The starting design is a 70-residue minibinder set against an archaeal Roadblock/LAMTOR2 domain-containing protein.

Target: MLDRLMDDLSSQDEISWACLVGNDGTPIRMRPGVLSTPEAAAALAEQTIAKAEEHLNGGELQRMSLVGENGIIVLVRINDSHVLISCGREKRGHGTVRAITTEIAKRMSSIIASGINRTKDQ

Starting binder: NNPLEIEIIFGKDEEGKPYILEKFKVKLSKEEKKNFAKNFEKWLKDKLGSDYEYSRYVDDEYIYVKARLK

The binder's first strand pairs, backbone to backbone, with the target's strand from Arg63 to Val67 and the loop before it. Side chains from its first two strands and its first helix cover the target helix running from Ala41 to Leu56. All structures and binding outcomes here come from computer prediction, with nothing measured in the lab. Each mutant is built on the baseline, the best design so far, and every swap is in the binder.

## Mutant 1

Asn2 grazes the target's Gly59 and Glu60, while Ala67 has no steady contact. Does changing asparagine 2 to leucine and alanine 67 to glycine sacrifice binding strength?

No, predicted strength improves, and both swaps enter the baseline. Leu2 makes backbone hydrogen bonds with the target's Gly58 and Glu60, and Gly67 has no steady contact either. The strand pairing may be extended, though neither swap is tested alone.

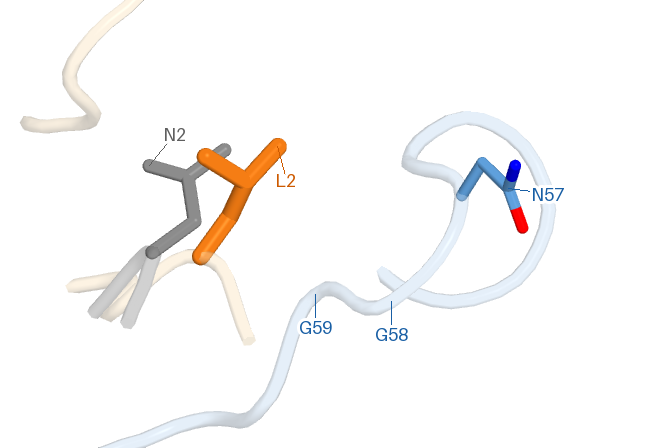
Asparagine 2 to leucine near target Asn57, Gly58 and Gly59, with the old side chain gray, the new one orange and the target's residues blue. The close-ups each come from a single predicted structure, whose polar contacts are dashed; the discussion ignores those that don't recur across predictions.

## Mutant 2

Ile8 packs against the target's Ala45, Thr48, Met64 and Leu66, and Glu22 hydrogen-bonds to its Thr48. What do isoleucine 8 to valine and glutamate 22 to valine mean for target engagement?

Probably weaker engagement, by the prediction, so the baseline stays. Val8 keeps its backbone bonds but packs only against target Leu66, and Val22 cannot offer a side-chain hydrogen bond. Either loss could be responsible.

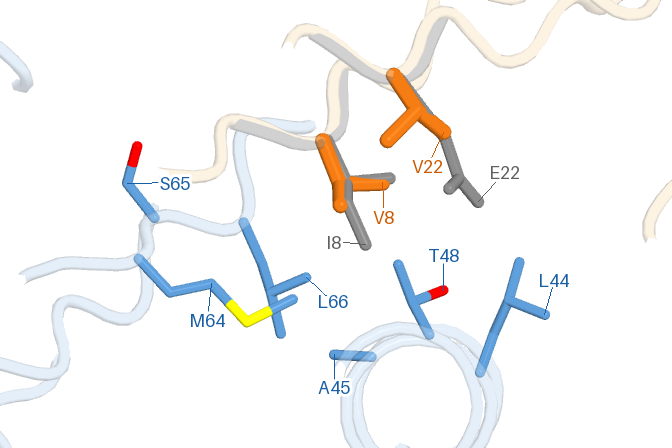
Isoleucine 8 to valine and glutamate 22 to valine, with target Ala45, Thr48, Met64 and Leu66.

## Mutant 3

Phe10 rests on the target's Ala41 and Leu44 and shares a backbone bond with its Val67. In your opinion, does phenylalanine 10 to tyrosine push affinity up or down?

Up, in the model, and Tyr10 is carried forward. It keeps the backbone bond and packs against the target's Pro38, Ala41, Leu66, Val67 and Gly68. No hydrogen bond appears for the added hydroxyl, so the gain likely reflects a ring better seated between helix and strand.

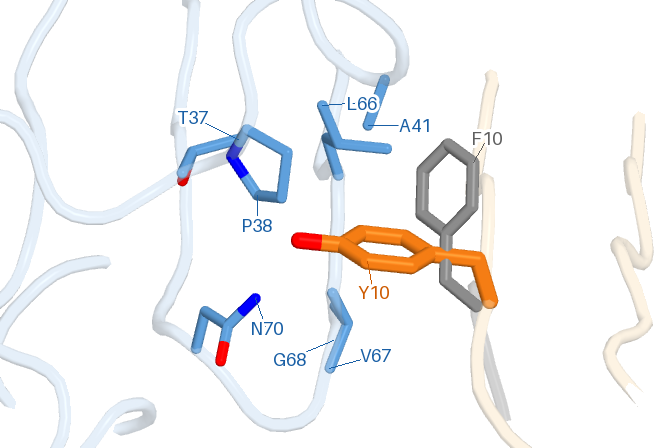
Phenylalanine 10 to tyrosine among target Pro38, Ala41, Leu66, Val67 and Gly68.

## Mutant 4

Pro3 brushes the target's Glu60 and Gln62, and Trp43 covers its Leu44, Gln47, Thr48 and Lys51. What's the verdict on proline 3 to lysine with tryptophan 43 to phenylalanine?

Favourable: predicted binding improves, and both swaps join the baseline. Lys3 leans on target Gln62, and Phe43 keeps the tryptophan's partners except Leu44. Removing proline may ease the strand's geometry, or the smaller ring may fit better.

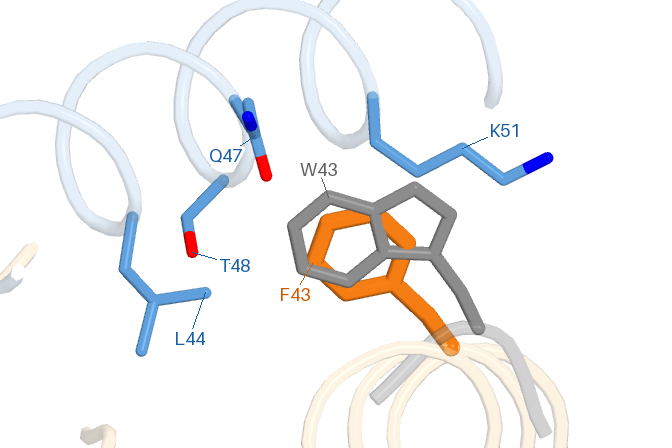
Tryptophan 43 to phenylalanine beside target Leu44, Gln47, Thr48 and Lys51.

## Mutant 5

Phe24 touches the target's Thr48, and Phe40 spans its Thr48, Lys51 and Ala52. Does changing phenylalanine 24 to tyrosine and phenylalanine 40 to asparagine compromise recognition?

Yes, modelled recognition is badly compromised, and neither swap is kept. Tyr24 hydrogen-bonds to target Lys51 and Asn40 to target His55, but both positions stop packing against Thr48. The new polar contacts seem a poor trade for aromatic cover of the helix.

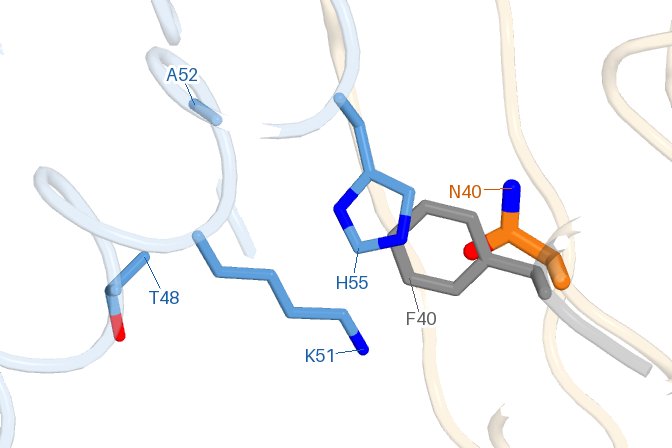
Phenylalanine 40 to asparagine, with target Thr48, Lys51, Ala52 and His55.

## Mutant 6

Leu2 has a backbone bond to target Glu60, and the binder's Leu44 only skims the target's own Leu44. Up, down or flat: binding after leucine 2 to phenylalanine and leucine 44 to arginine?

Far down, as computed, so the baseline holds. Phe2 reaches target Leu56 and Arg44 hydrogen-bonds to target Thr48, yet the binder's Tyr10 leaves target Pro38 and Ala41. Perhaps the bulkier residues shift the binder out of position.

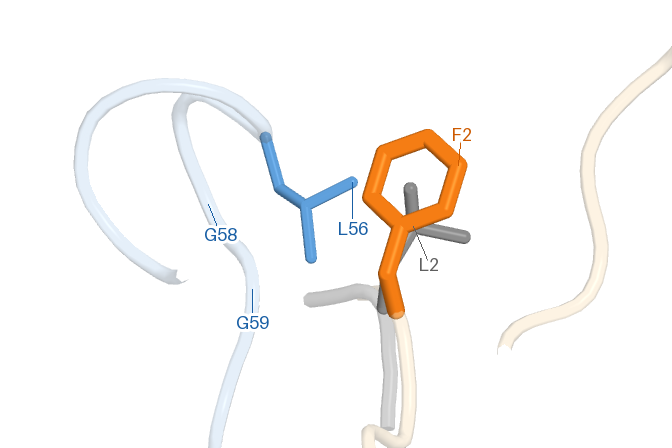
Leucine 2 to phenylalanine near target Leu56, Gly58 and Gly59.

## Mutant 7

Ile6 nestles against the target's Ile49, Leu61 and Met64, while Tyr10 sits between its Pro38 and Leu66. Do isoleucine 6 to threonine and tyrosine 10 to lysine sacrifice binding strength?

Yes, a great deal of predicted strength is lost, and the pair is dropped. The model cannot place the binder reliably. Putting polar side chains at two largely nonpolar sites plausibly unseats the strand.

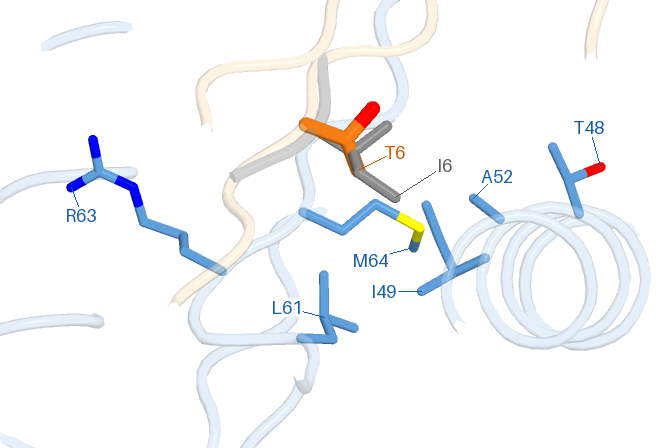
Isoleucine 6 to threonine, with target Ile49, Leu61 and Met64.

## Mutant 8

Glu7 lightly touches the target's Ser65, Val67 and Arg98, and Phe36 lies on its His55 and Leu56. Predict the consequence of glutamate 7 to alanine and phenylalanine 36 to methionine for engagement.

Much weaker engagement is expected, leaving the baseline as it is. Ala7 only grazes target Ser65, and Met36 target Leu56. The binder's Ile6 and Ile8 also lose contact with the target helix, which may matter more than the local changes.

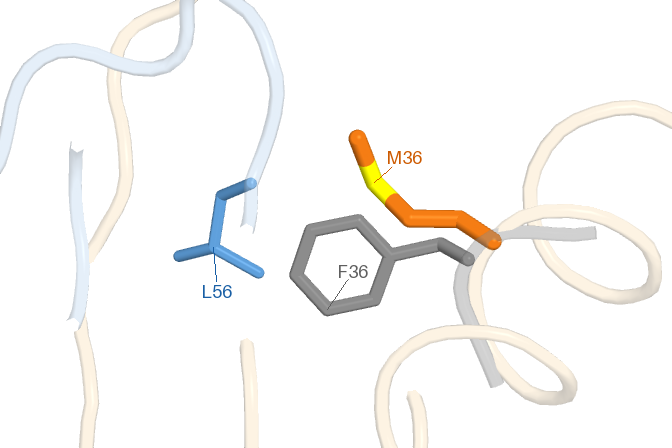
Phenylalanine 36 to methionine near target Leu56, with the old binder laid onto the new pose.

## Mutant 9

Val26 and Phe36 both press on the target's Leu56, and Phe36 also meets its His55. Would you say valine 26 to leucine with phenylalanine 36 to isoleucine pushes affinity up or down?

Sharply down in the prediction, so both are discarded. Leu26 scarcely reaches target Leu56, while Ile36 keeps it but loses His55. The binder's Ile6 and Ile8 again come off the helix, suggesting that the reshaped side chains disturb the wider fit.

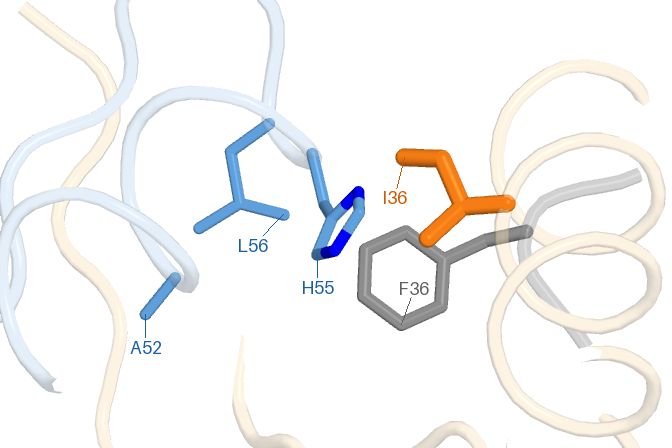
Phenylalanine 36 to isoleucine beside target Ala52, His55 and Leu56.

## Mutant 10

Phe36 still packs against the target's His55 and Leu56. What's the verdict on phenylalanine 36 to serine alone?

Neutral. Predicted binding is about the same, and the baseline keeps Phe36. Ser36 hydrogen-bonds to target His55, and the binder's Phe40 now packs there too, perhaps compensating. Losing this ring therefore need not be what hurt the previous two mutants.

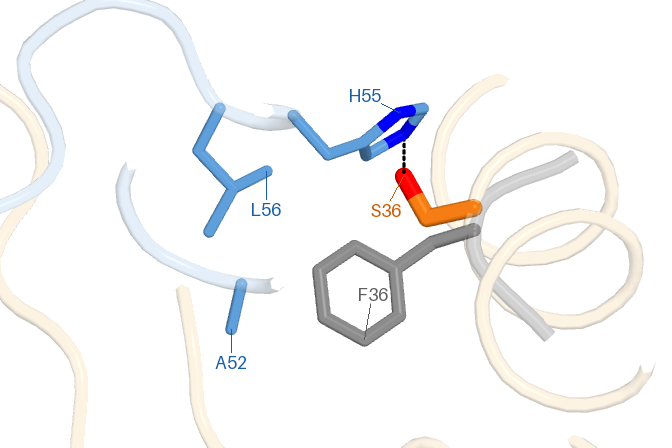
Phenylalanine 36 to serine, with target Ala52, His55 and Leu56.

## Mutant 11

Leu4 sits among the target's Ala52, Leu56 and Leu61, and Glu22 hydrogen-bonds to its Thr48. Do leucine 4 to valine and glutamate 22 to lysine compromise recognition?

Yes, severely in the model, and the baseline stands. No dependable binding pose emerges. Valine may be too short for the nonpolar pocket, and lysine cannot accept a hydrogen bond as glutamate can.

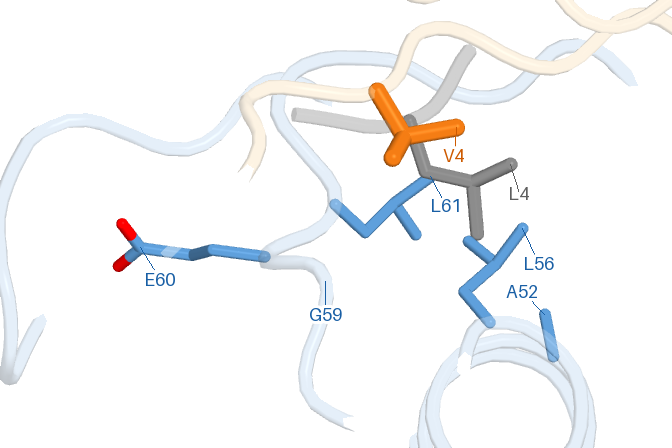
Leucine 4 to valine among target Ala52, Leu56 and Leu61.

## Mutant 12

Leu4 occupies that same pocket, and Phe24 rests on the target's Thr48. Is binding up, down or flat after leucine 4 to glutamate and phenylalanine 24 to valine?

Predicted binding is far down, and neither swap survives. The binder's placement is again uncertain. Burying a charge among leucines is probably costly, and removing the ring may add to the damage.

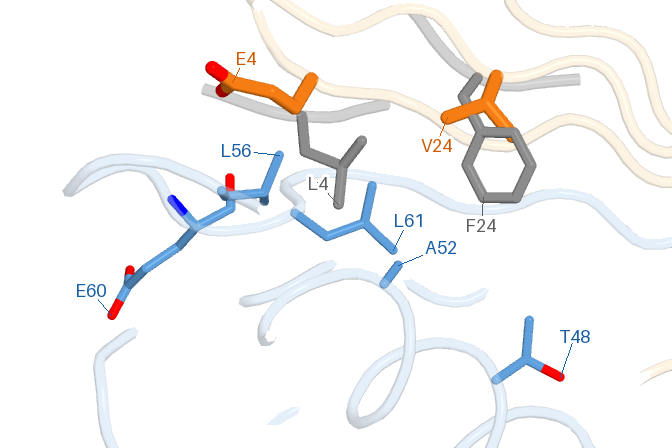
Leucine 4 to glutamate and phenylalanine 24 to valine, with target Thr48, Ala52, Leu56 and Leu61.

## Mutant 13

Ile9 just brushes the target's Val67, while Glu22 bonds to its Thr48. Does changing isoleucine 9 to leucine and glutamate 22 to alanine sacrifice strength?

Yes, computed strength falls steeply, so the baseline remains. Leu9 touches as lightly as before, whereas Ala22 has no lasting contact. The missing hydrogen bond is the likelier cause, although leucine also favours strands less than isoleucine does.

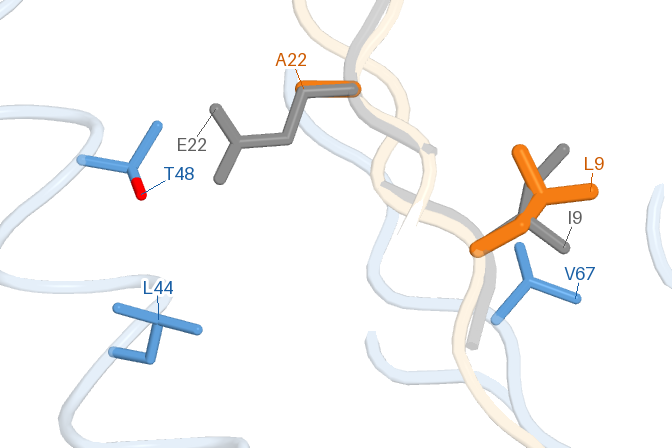
Glutamate 22 to alanine and isoleucine 9 to leucine, with target Leu44, Thr48 and Val67.

## Mutant 14

Leu28 packs against the target's Leu56, and Glu22 holds its Thr48. What would you predict for engagement after glutamate 22 to valine and leucine 28 to isoleucine?

Engagement is expected to weaken, and the mutant is set aside. Both new side chains make only glancing contact with those partners. Val22 has now appeared in two setbacks, which points toward the lost hydrogen bond without isolating it.

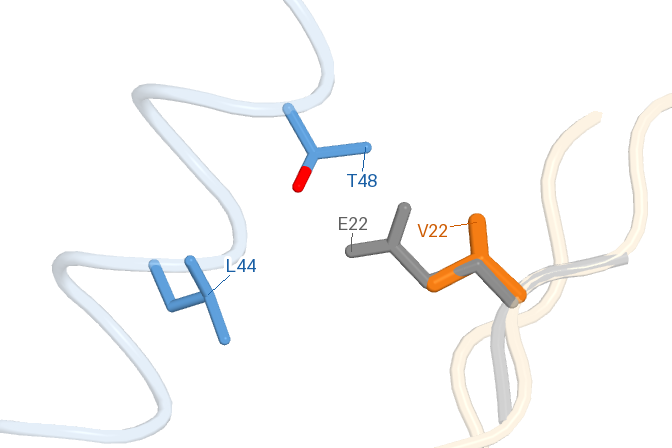
Glutamate 22 to valine near target Leu44 and Thr48.

## Mutant 15

Leu4 contacts the target's Ala52, Leu56 and Leu61, and Glu22 its Thr48. In your view, do leucine 4 to tyrosine and glutamate 22 to serine raise or lower affinity?

They lower modelled affinity greatly, and the baseline is unchanged. Tyr4 keeps target Leu56 and Leu61 but trades Ala52 for the loop residues Gly59 and Glu60, as if too large for the pocket. Ser22 makes no steady contact, its hydroxyl presumably falling short.

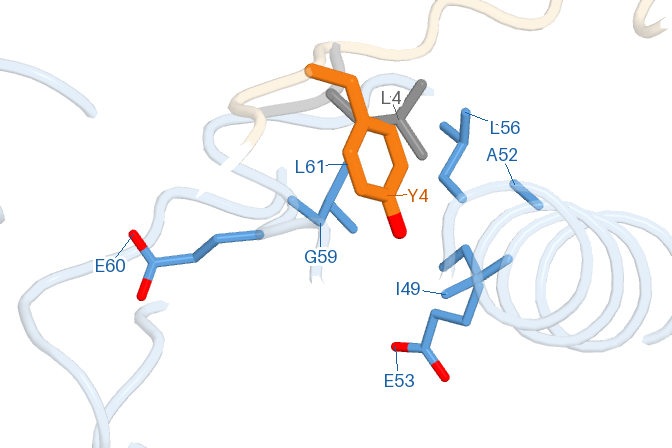
Leucine 4 to tyrosine, with target Ala52, Leu56, Gly59, Glu60 and Leu61.

## Mutant 16

Ile20 lies against the target's Leu44. What's the verdict on isoleucine 20 to phenylalanine?

Unfavourable, with weaker predicted binding, so Ile20 stays. Phe20 meets the same leucine, while the binder's Lys47 loses it and Phe43 leaves target Thr48. The ring may crowd its neighbours, though gains elsewhere leave the contacts inconclusive.

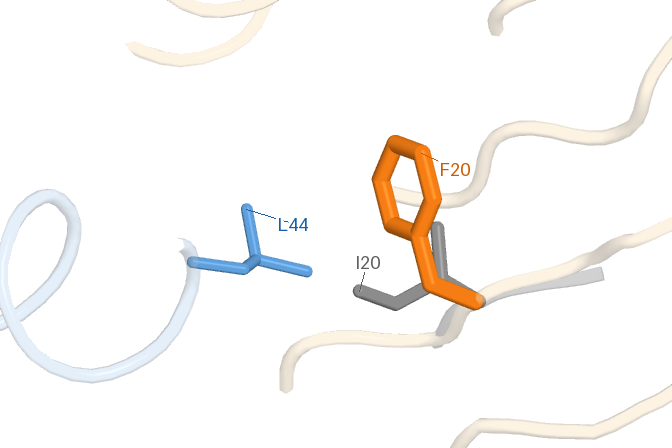
Isoleucine 20 to phenylalanine beside target Leu44.

## Mutant 17

Tyr10 packs against the target's Pro38, Ala41 and Leu66 through Gly68. Does tyrosine 10 to glutamine compromise recognition?

Yes, predicted recognition suffers heavily, and Tyr10 is retained. Gln10 preserves the backbone bond to target Val67 but packs only against Leu66. As a lone swap, this is good evidence that the site wants a broad ring and that backbone pairing is not enough.

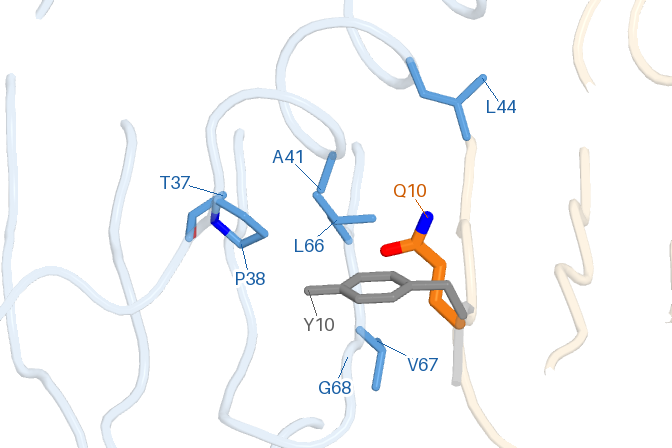
Tyrosine 10 to glutamine among target Pro38, Ala41, Leu66, Val67 and Gly68.

## Mutant 18

Ile8 touches the target's Ala45, Thr48 and Leu66, and Tyr10 reaches from its Pro38 to its Gly68. Up, down or flat: binding after isoleucine 8 to valine and tyrosine 10 to methionine?

Far down by the model's estimate, and both swaps are rejected. Val8 packs only against target Leu66, and Met10 only against Ala41 and Leu66. Both are hydrophobic, so size and shape appear to matter too.

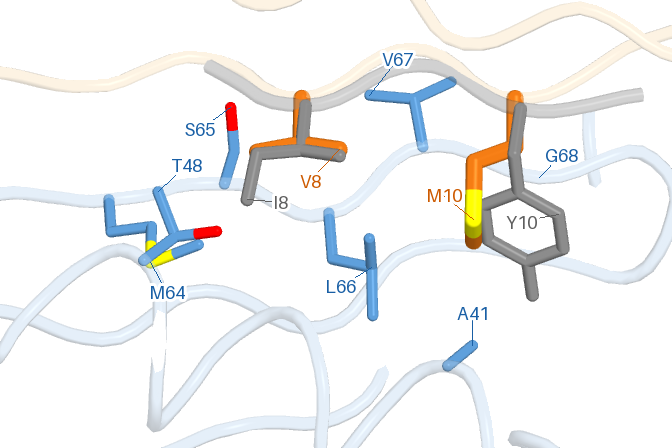
Tyrosine 10 to methionine and isoleucine 8 to valine, with target Ala41, Thr48, Leu66 and Val67.

## What the target wants

The best design is mutant 4, which carries Leu2, Lys3, Tyr10, Phe43 and Gly67. It is predicted to bind far better than the starting design, with a confidently modelled interface.

Final binder: NLKLEIEIIYGKDEEGKPYILEKFKVKLSKEEKKNFAKNFEKFLKDKLGSDYEYSRYVDDEYIYVKGRLK

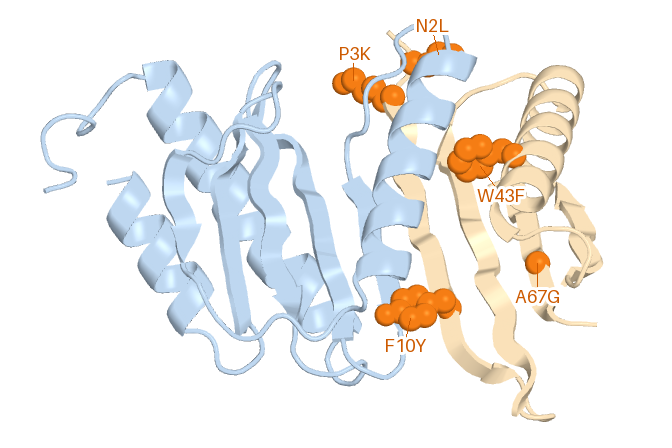
The final complex, with the target pale blue, the binder pale orange and the side chains that differ from the start as orange spheres.

The predictions favour a binder strand that pairs with the target from Glu60 to Val67 and fills the space between the target's strand and helix. That means leucine at binder position 4, isoleucine at 6 and 8, and an aromatic ring at 10, preferably tyrosine. The evidence is most direct at position 10, since the other three change only alongside other swaps.

Over the target helix, they favour phenylalanines at binder positions 24, 40 and 43, isoleucine at 20, and glutamate at 22 to hydrogen-bond with target Thr48. Every mutant lacking that glutamate fares worse, though each carries a second swap. Position 36 tolerates serine as well as phenylalanine.

The changes to avoid, on these predictions, are shorter or charged side chains along the strand's buried face, extra bulk at positions 4 and 20, and new hydrogen bonds gained at the expense of central packing.